# Side-chain substitutions in a minibinder for photosystem reaction center subunit H

The target was subunit H of the photosystem reaction center from Bradyrhizobium, or possibly one domain of it.

Target sequence: MPSVKGRASKILNEYGAAQFELIGKAVVLTDGKAGTVENVWLDEMHGLRISIKGHDGRWPVSTIKLVEP

Starting binder, 92 residues: SESLDTKLWRLFLKTLRQLNKVFSKKKNKKLPKPKRGEKISKLIKRLDIILDLMDKVENGEDEDEIEKEFNELDKEVEKDEEEIEEEEEEEN

Folding the sequences together gives this model.
Amino acid sequence: MPSVKGRASKILNEYGAAQFELIGKAVVLTDGKAGTVENVWLDEMHGLRISIKGHDGRWPVSTIKLVEP
Amino acid sequence: SESLDTKLWRLFLKTLRQLNKVFSKKKNKKLPKPKRGEKISKLIKRLDIILDLMDKVENGEDEDEIEKEFNELDKEVEKDEEEIEEEEEEEN
Repeated sequence: MPSVKGRASKILNEYGAAQFELIGKAVVLTDGKAGTVENVWLDEMHGLRISIKGHDGRWPVSTIKLVEP
Repeated sequence: SESLDTKLWRLFLKTLRQLNKVFSKKKNKKLPKPKRGEKISKLIKRLDIILDLMDKVENGEDEDEIEKEFNELDKEVEKDEEEIEEEEEEEN
């Protein structure tokens, strides 16, 4: 049974990963769109989401893939 | 009335949103505002304190003392919210 601390710790870890590993990186969305991660957003109902420069919308972190050279 | 768990969860999310706003802002080059790094460090420490309070509730520690600490943090979070709002107005 997840505790409130466990939920908070998980979100904090996911936020750190997104902020320090994804911001400024080129990614591809599941629908084939590509772009640079611009911002991280926290949605109480939906969790951690990211925005892509030049595209409207916010996407769950689980739906993006980094473009590696 | 709300449980301490719910109050702490909401405070945690609010504090994390404040941290994200600090990360999202361009570096302020004007004189004498608190450094971005100092704000980030403060907010990260506050998140750790909130996590510790959550742990204390889970461990069954004295809720009156925990709520007292929560109230102090809540005041600090509100003060920081006002400061962030002022900085946003100055940038526009």

The site combined a helical surface, including target V4, A8 and Y15, with a strand containing V40 and L42. Binder helix 1 ran across both, while helix 2 met target V4, K5 and A8. All structures and binding effects were computed, and none was tested experimentally. Each variant was built on and compared with the template, the best design up to that point, and its substitutions were kept only if it became the new template.

## Helix 1 and the surface around target Y15

When F12->T, R17->Q and L19->F were made together, predicted binding was far poorer. In the template, binder F12 lay against target A8, R17 lay against target L42, and L19 only grazed target Y15. The variant had no reliable bound structure, so lost packing and added bulk could not be separated as causes.

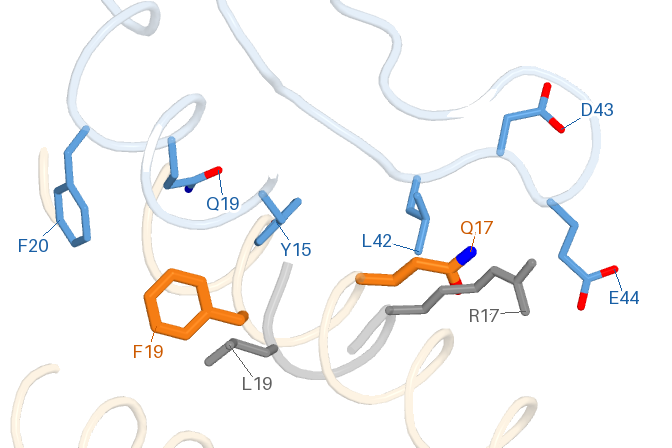
L19->F and R17->Q near target Y15 and L42, with old side chains in gray, new ones in orange and target residues in blue. In every panel, a dashed line is a polar contact in that particular model; only those that persist from model to model count as bonds in the text.

Judged against the template, the variant with N20->M, K27->R and N28->K had a firmer predicted hold, and it became the template. Binder N20 had hydrogen-bonded to target Y15 and the V40 backbone, whereas M20 packed against Y15, W41 and L42. Binder S24 also met W41, and L16 left L42. A flexible nonpolar chain plausibly suited this hydrophobic patch, although the accompanying substitutions, neither in steady contact, may have contributed.

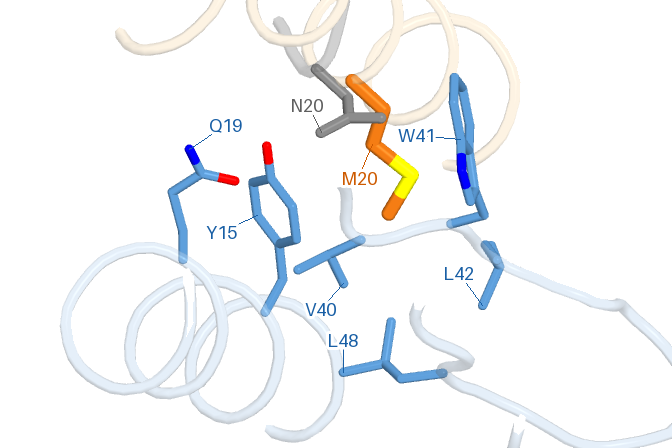
N20->M beside target Y15, V40, W41 and L42.

Under F23->R, predicted affinity went up, and the substitution was carried forward. Binder R23 kept the phenylalanine's packing against target Q19 and added a hydrogen bond to Y15, while binder M20 reached target V40. Arginine probably fitted because it offered both a long chain for packing and a polar tip.

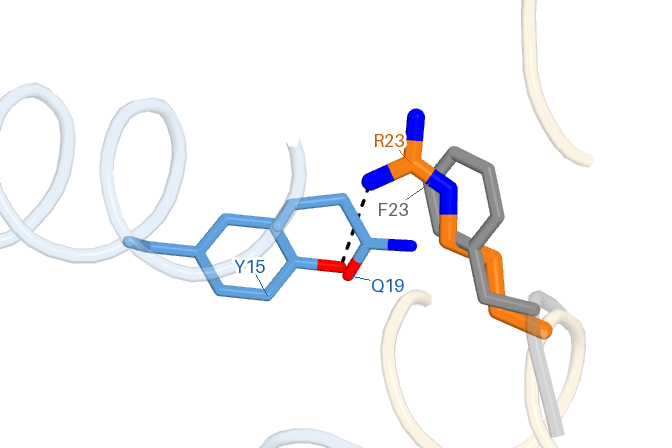
F23->R beside target Y15 and Q19.

Together, W9->F, K21->R and S24->F pushed predicted binding upward, giving a new template. Binder F9 covered target V4, R7, A8 and I11 as tryptophan had, and position 21 still only brushed target W41. F24 extended the serine's contact with W41 to E38 and N39. Binder R17 traded a salt bridge with target E44 for packing and a backbone hydrogen bond at L42, and the M20 backbone bonded to target N39. Broader strand coverage may have helped, but no substitution was isolated.

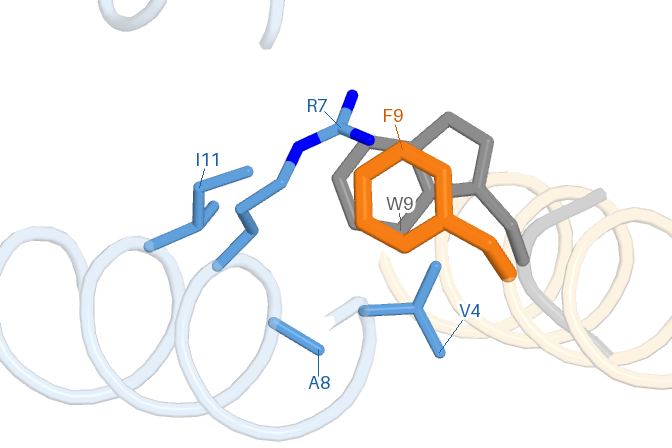
W9->F beside target V4, R7, A8 and I11.

The R23->H variant was predicted to underperform the template. Histidine hydrogen-bonded to both target Y15 and Q19 but lost the packing against Q19. A bond to Y15 was therefore apparently insufficient, and arginine's length or charge may also have mattered.

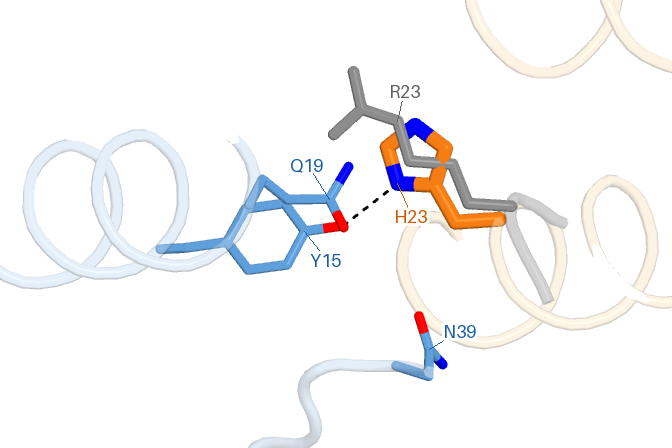
R23->H near target Y15, Q19 and N39.

## The target's helical tip and the strand at L42

With R17->K, M54->I and I84->L applied, predicted binding stayed roughly flat. Binder K17 still packed against target L42 but replaced the backbone hydrogen bond with a salt bridge to E44. I54 kept target V4 and K5 and lost A8, while binder E58 gained bonds to the V4 and K5 backbone. These exchanges may have balanced. Position 84, in helix 3, made no lasting contact.

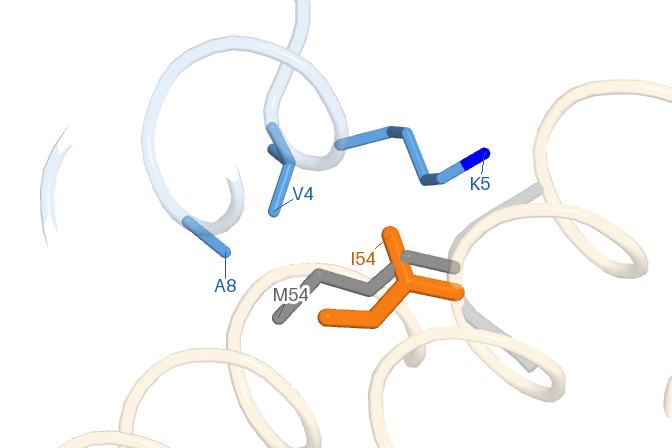
M54->I beside target V4, K5 and A8.

When K7->R, M20->I and R23->H were combined, predicted binding was much poorer. Binder position 7 stayed out of steady contact. I20 retained target Y15, W41 and L42 but lost V40 and the bond to N39. H23 bonded only to target Q19, and binder R17 lost its bond to L42. The drop exceeded that of R23->H alone, suggesting that branched isoleucine fitted less well than methionine.

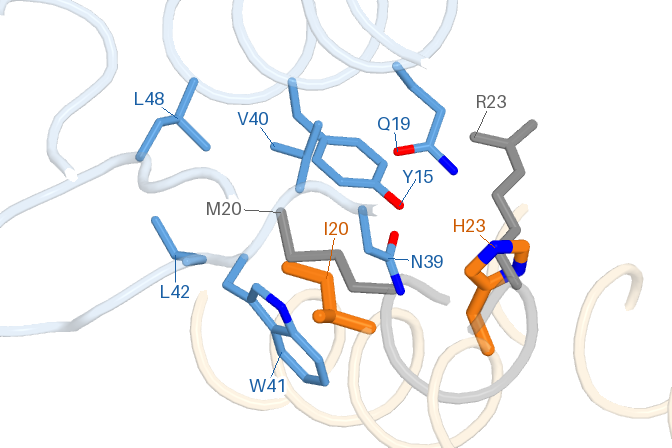
M20->I and R23->H near target Y15, Q19, V40 and W41.

Relative to the template, the variant with D5->V, R17->Q and M20->V had a far looser predicted hold. No dependable complex emerged. Binder D5 had touched target V4, R17 had bonded to L42, and M20 had spanned Y15 and the strand. Shortening both R17 and M20 may have weakened the middle of the interface.

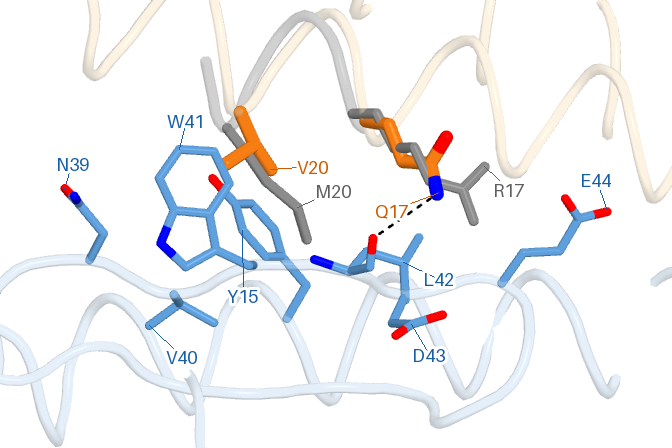
M20->V and R17->Q near target Y15, W41 and L42.

Under D5->A, predicted affinity held about steady. Alanine touched target V4 as aspartate had, and binder E58 gained packing against target S3. The negative charge at position 5 thus appeared dispensable.

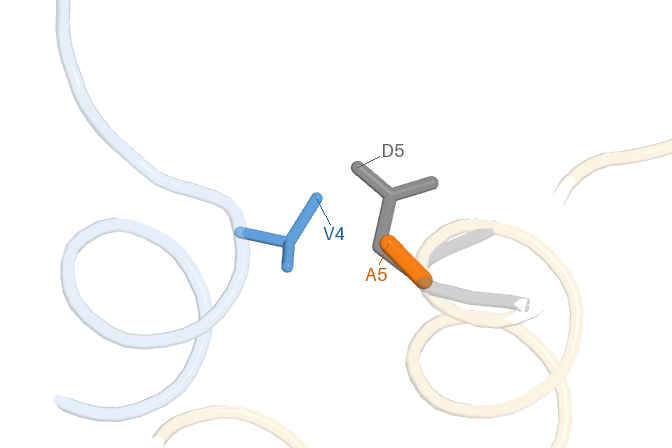
D5->A beside target V4.

In combination, D5->E, R17->V and L47->A drove predicted binding sharply downward and left the bound arrangement uncertain. Binder D5 had met target V4, and L47 had scarcely reached target L12. Valine could not have made the side-chain hydrogen bond from R17 to the target L42 backbone, though trimming L47 might also have loosened the binder's own helical packing.

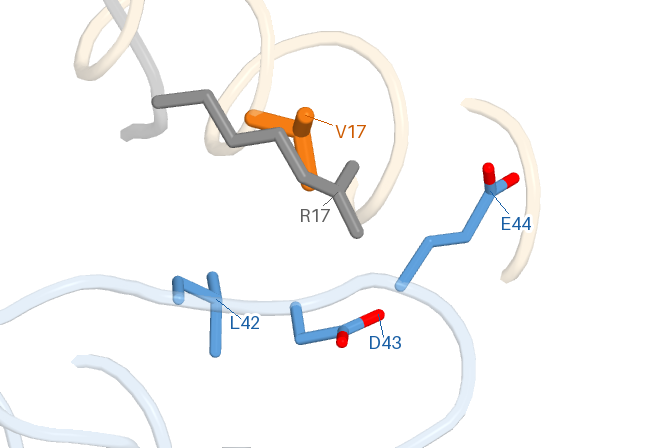
R17->V near target L42, D43 and E44.

## Aromatic and aliphatic contacts along helix 1

The variant with F9->W, F24->S and R27->K was predicted to perform much like the template. Binder W9 covered the same target residues as F9, but S24 kept only W41, and K27 lacked the arginine's packing and backbone bond at target E38. The salt bridge from binder K28 to E38 also disappeared. The contacts did not explain this tolerance, which cautioned against crediting F9 or F24 for the earlier gain.

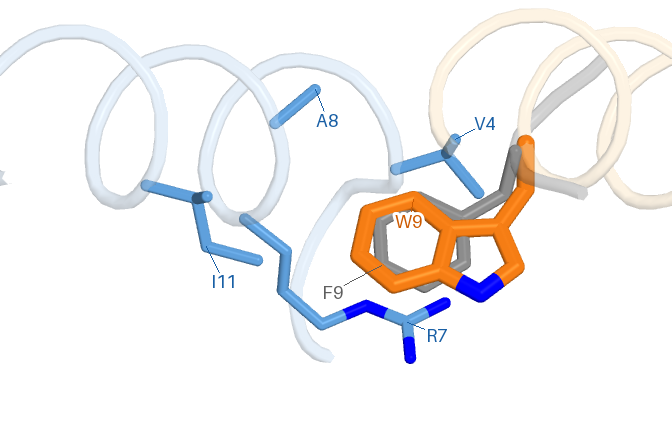
F9->W beside target V4, R7, A8 and I11.

With F9->Y, L16->M and R17->A applied, predicted binding went down. Binder Y9 lost target I11, and A17 made no steady contact where arginine had held target L42. M16 kept target Y15 and added L12, which binder F12 no longer touched. The losses at I11 and L42 were plausible contributors, but their shares were unresolved.

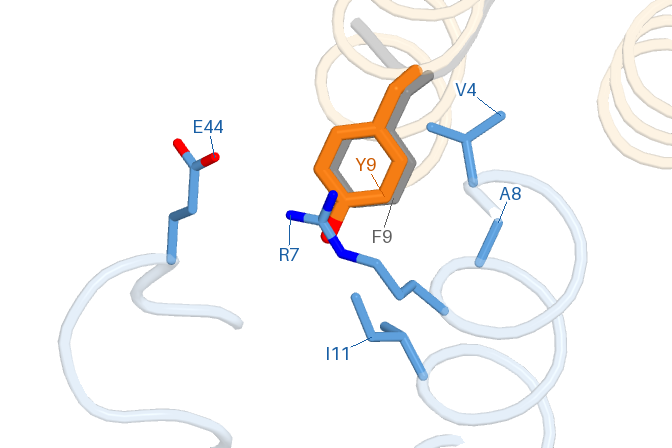
F9->Y near target V4, R7, A8 and I11.

When L13->K, L16->E and F24->L were made, predicted binding was far poorer, with no credible placement on the target. Binder L13 had rested on target L42, L16 on Y15, and F24 on E38, N39 and W41. Because position 24 had tolerated serine, the charges introduced against nonpolar surface were the likelier cause.

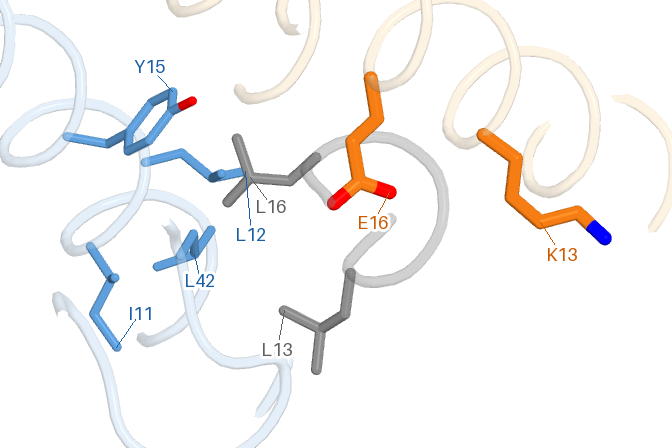
L16->E and L13->K near target I11, L12, Y15 and L42.

## Helices 2 and 3 and the center of the site

Judged against the template, the E67->D variant's predicted hold was neither appreciably firmer nor looser. Neither acid at this helix 3 position made steady contact with the target, consistent with the indifference to chain length.

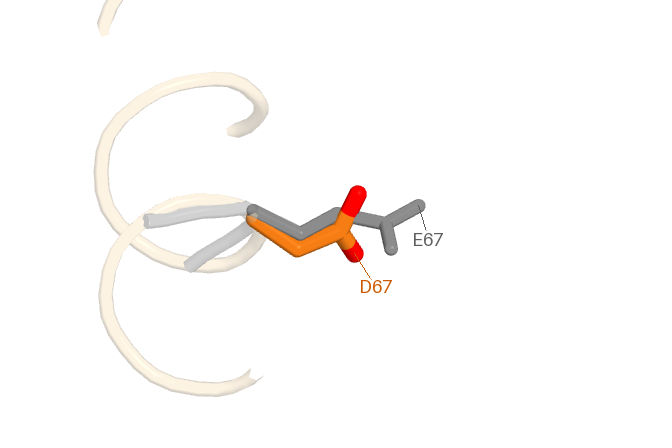
E67->D, with no target residue near enough to be drawn.

Under F9->I, M20->Q and M54->Y, predicted affinity fell steeply, and no trustworthy complex was obtained. Binder F9 and M54 had both covered target V4 and A8, while M20 had filled the patch by Y15 and W41. Loss of a ring at 9, polarity at 20 or crowding at 54 could each have been responsible.

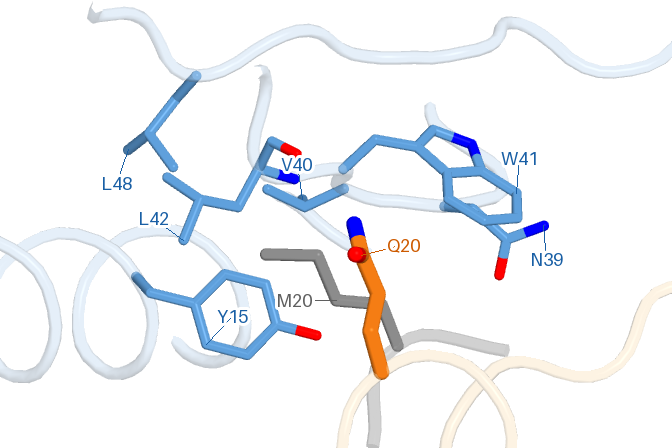
M20->Q near target Y15, V40, W41 and L42.

On its own, M54->I moved predicted binding in neither direction. Isoleucine again kept target V4 and K5 and gave up A8, and binder E58 again bonded to the V4 and K5 backbone, possibly compensating for the shorter side chain.

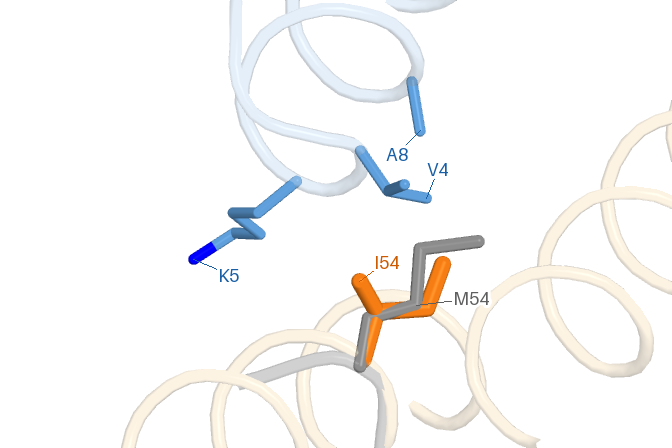
M54->I beside target V4, K5 and A8.

The D55->E variant was predicted to perform on a par with the template. Both acids packed against target K5 and formed a salt bridge with it, the flexible lysine presumably accommodating either length.

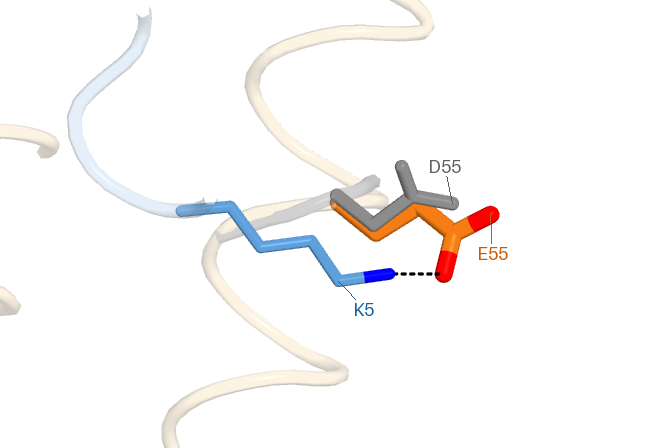
D55->E beside target K5.

With L13->R, R17->E and R23->A applied, predicted binding dropped heavily, and the complex could not be modeled with confidence. Binder L13 and R17 had shared target L42, and R23 had engaged Y15 and Q19. Besides removing those side chains, the variant placed an acid near target D43 and E44, where repulsion was plausible.

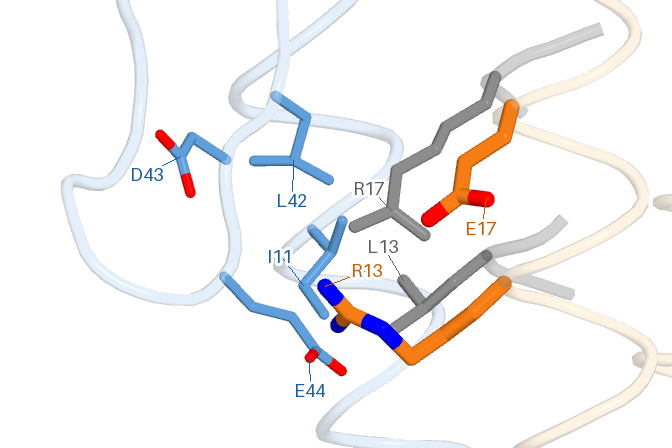
L13->R and R17->E near target L42, D43 and E44.

## Preferences of the target surface

The best design carried W9->F, N20->M, K21->R, F23->R, S24->F, K27->R and N28->K. It was predicted to bind far better than the starting binder, through a confidently modeled interface.

Final binder: SESLDTKLFRLFLKTLRQLMRVRFKKRKKKLPKPKRGEKISKLIKRLDIILDLMDKVENGEDEDEIEKEFNELDKEVEKDEEEIEEEEEEEN

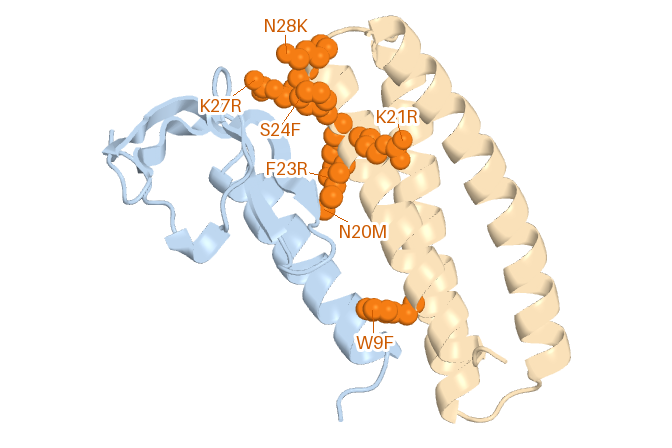
The final complex, with the target in pale blue, the binder in pale orange and side chains that differ from the start as orange spheres.

The predictions favored a largely nonpolar face on binder helix 1: phenylalanine or tryptophan at 9 over target V4, R7, A8 and I11, leucines at 13 and 16 against L42 and Y15, and methionine at 20 between Y15 and the V40 to L42 strand. Long basic side chains suited the borders, with arginine or lysine at 17 near target L42 and E44, and arginine at 23 against Y15 and Q19. The preference at 23 was the most direct, as it rested on single substitutions.

Helix 2 accepted methionine or isoleucine at 54 and either acid at 55 opposite target K5. Positions 5, 24 and 27 also tolerated change.

The predictions disfavored histidine or phenylalanine at 23. They also argued against charges at 13 and 16, uncharged or acidic residues at 17, and branched or polar residues at 20, although that evidence came entirely from combined substitutions.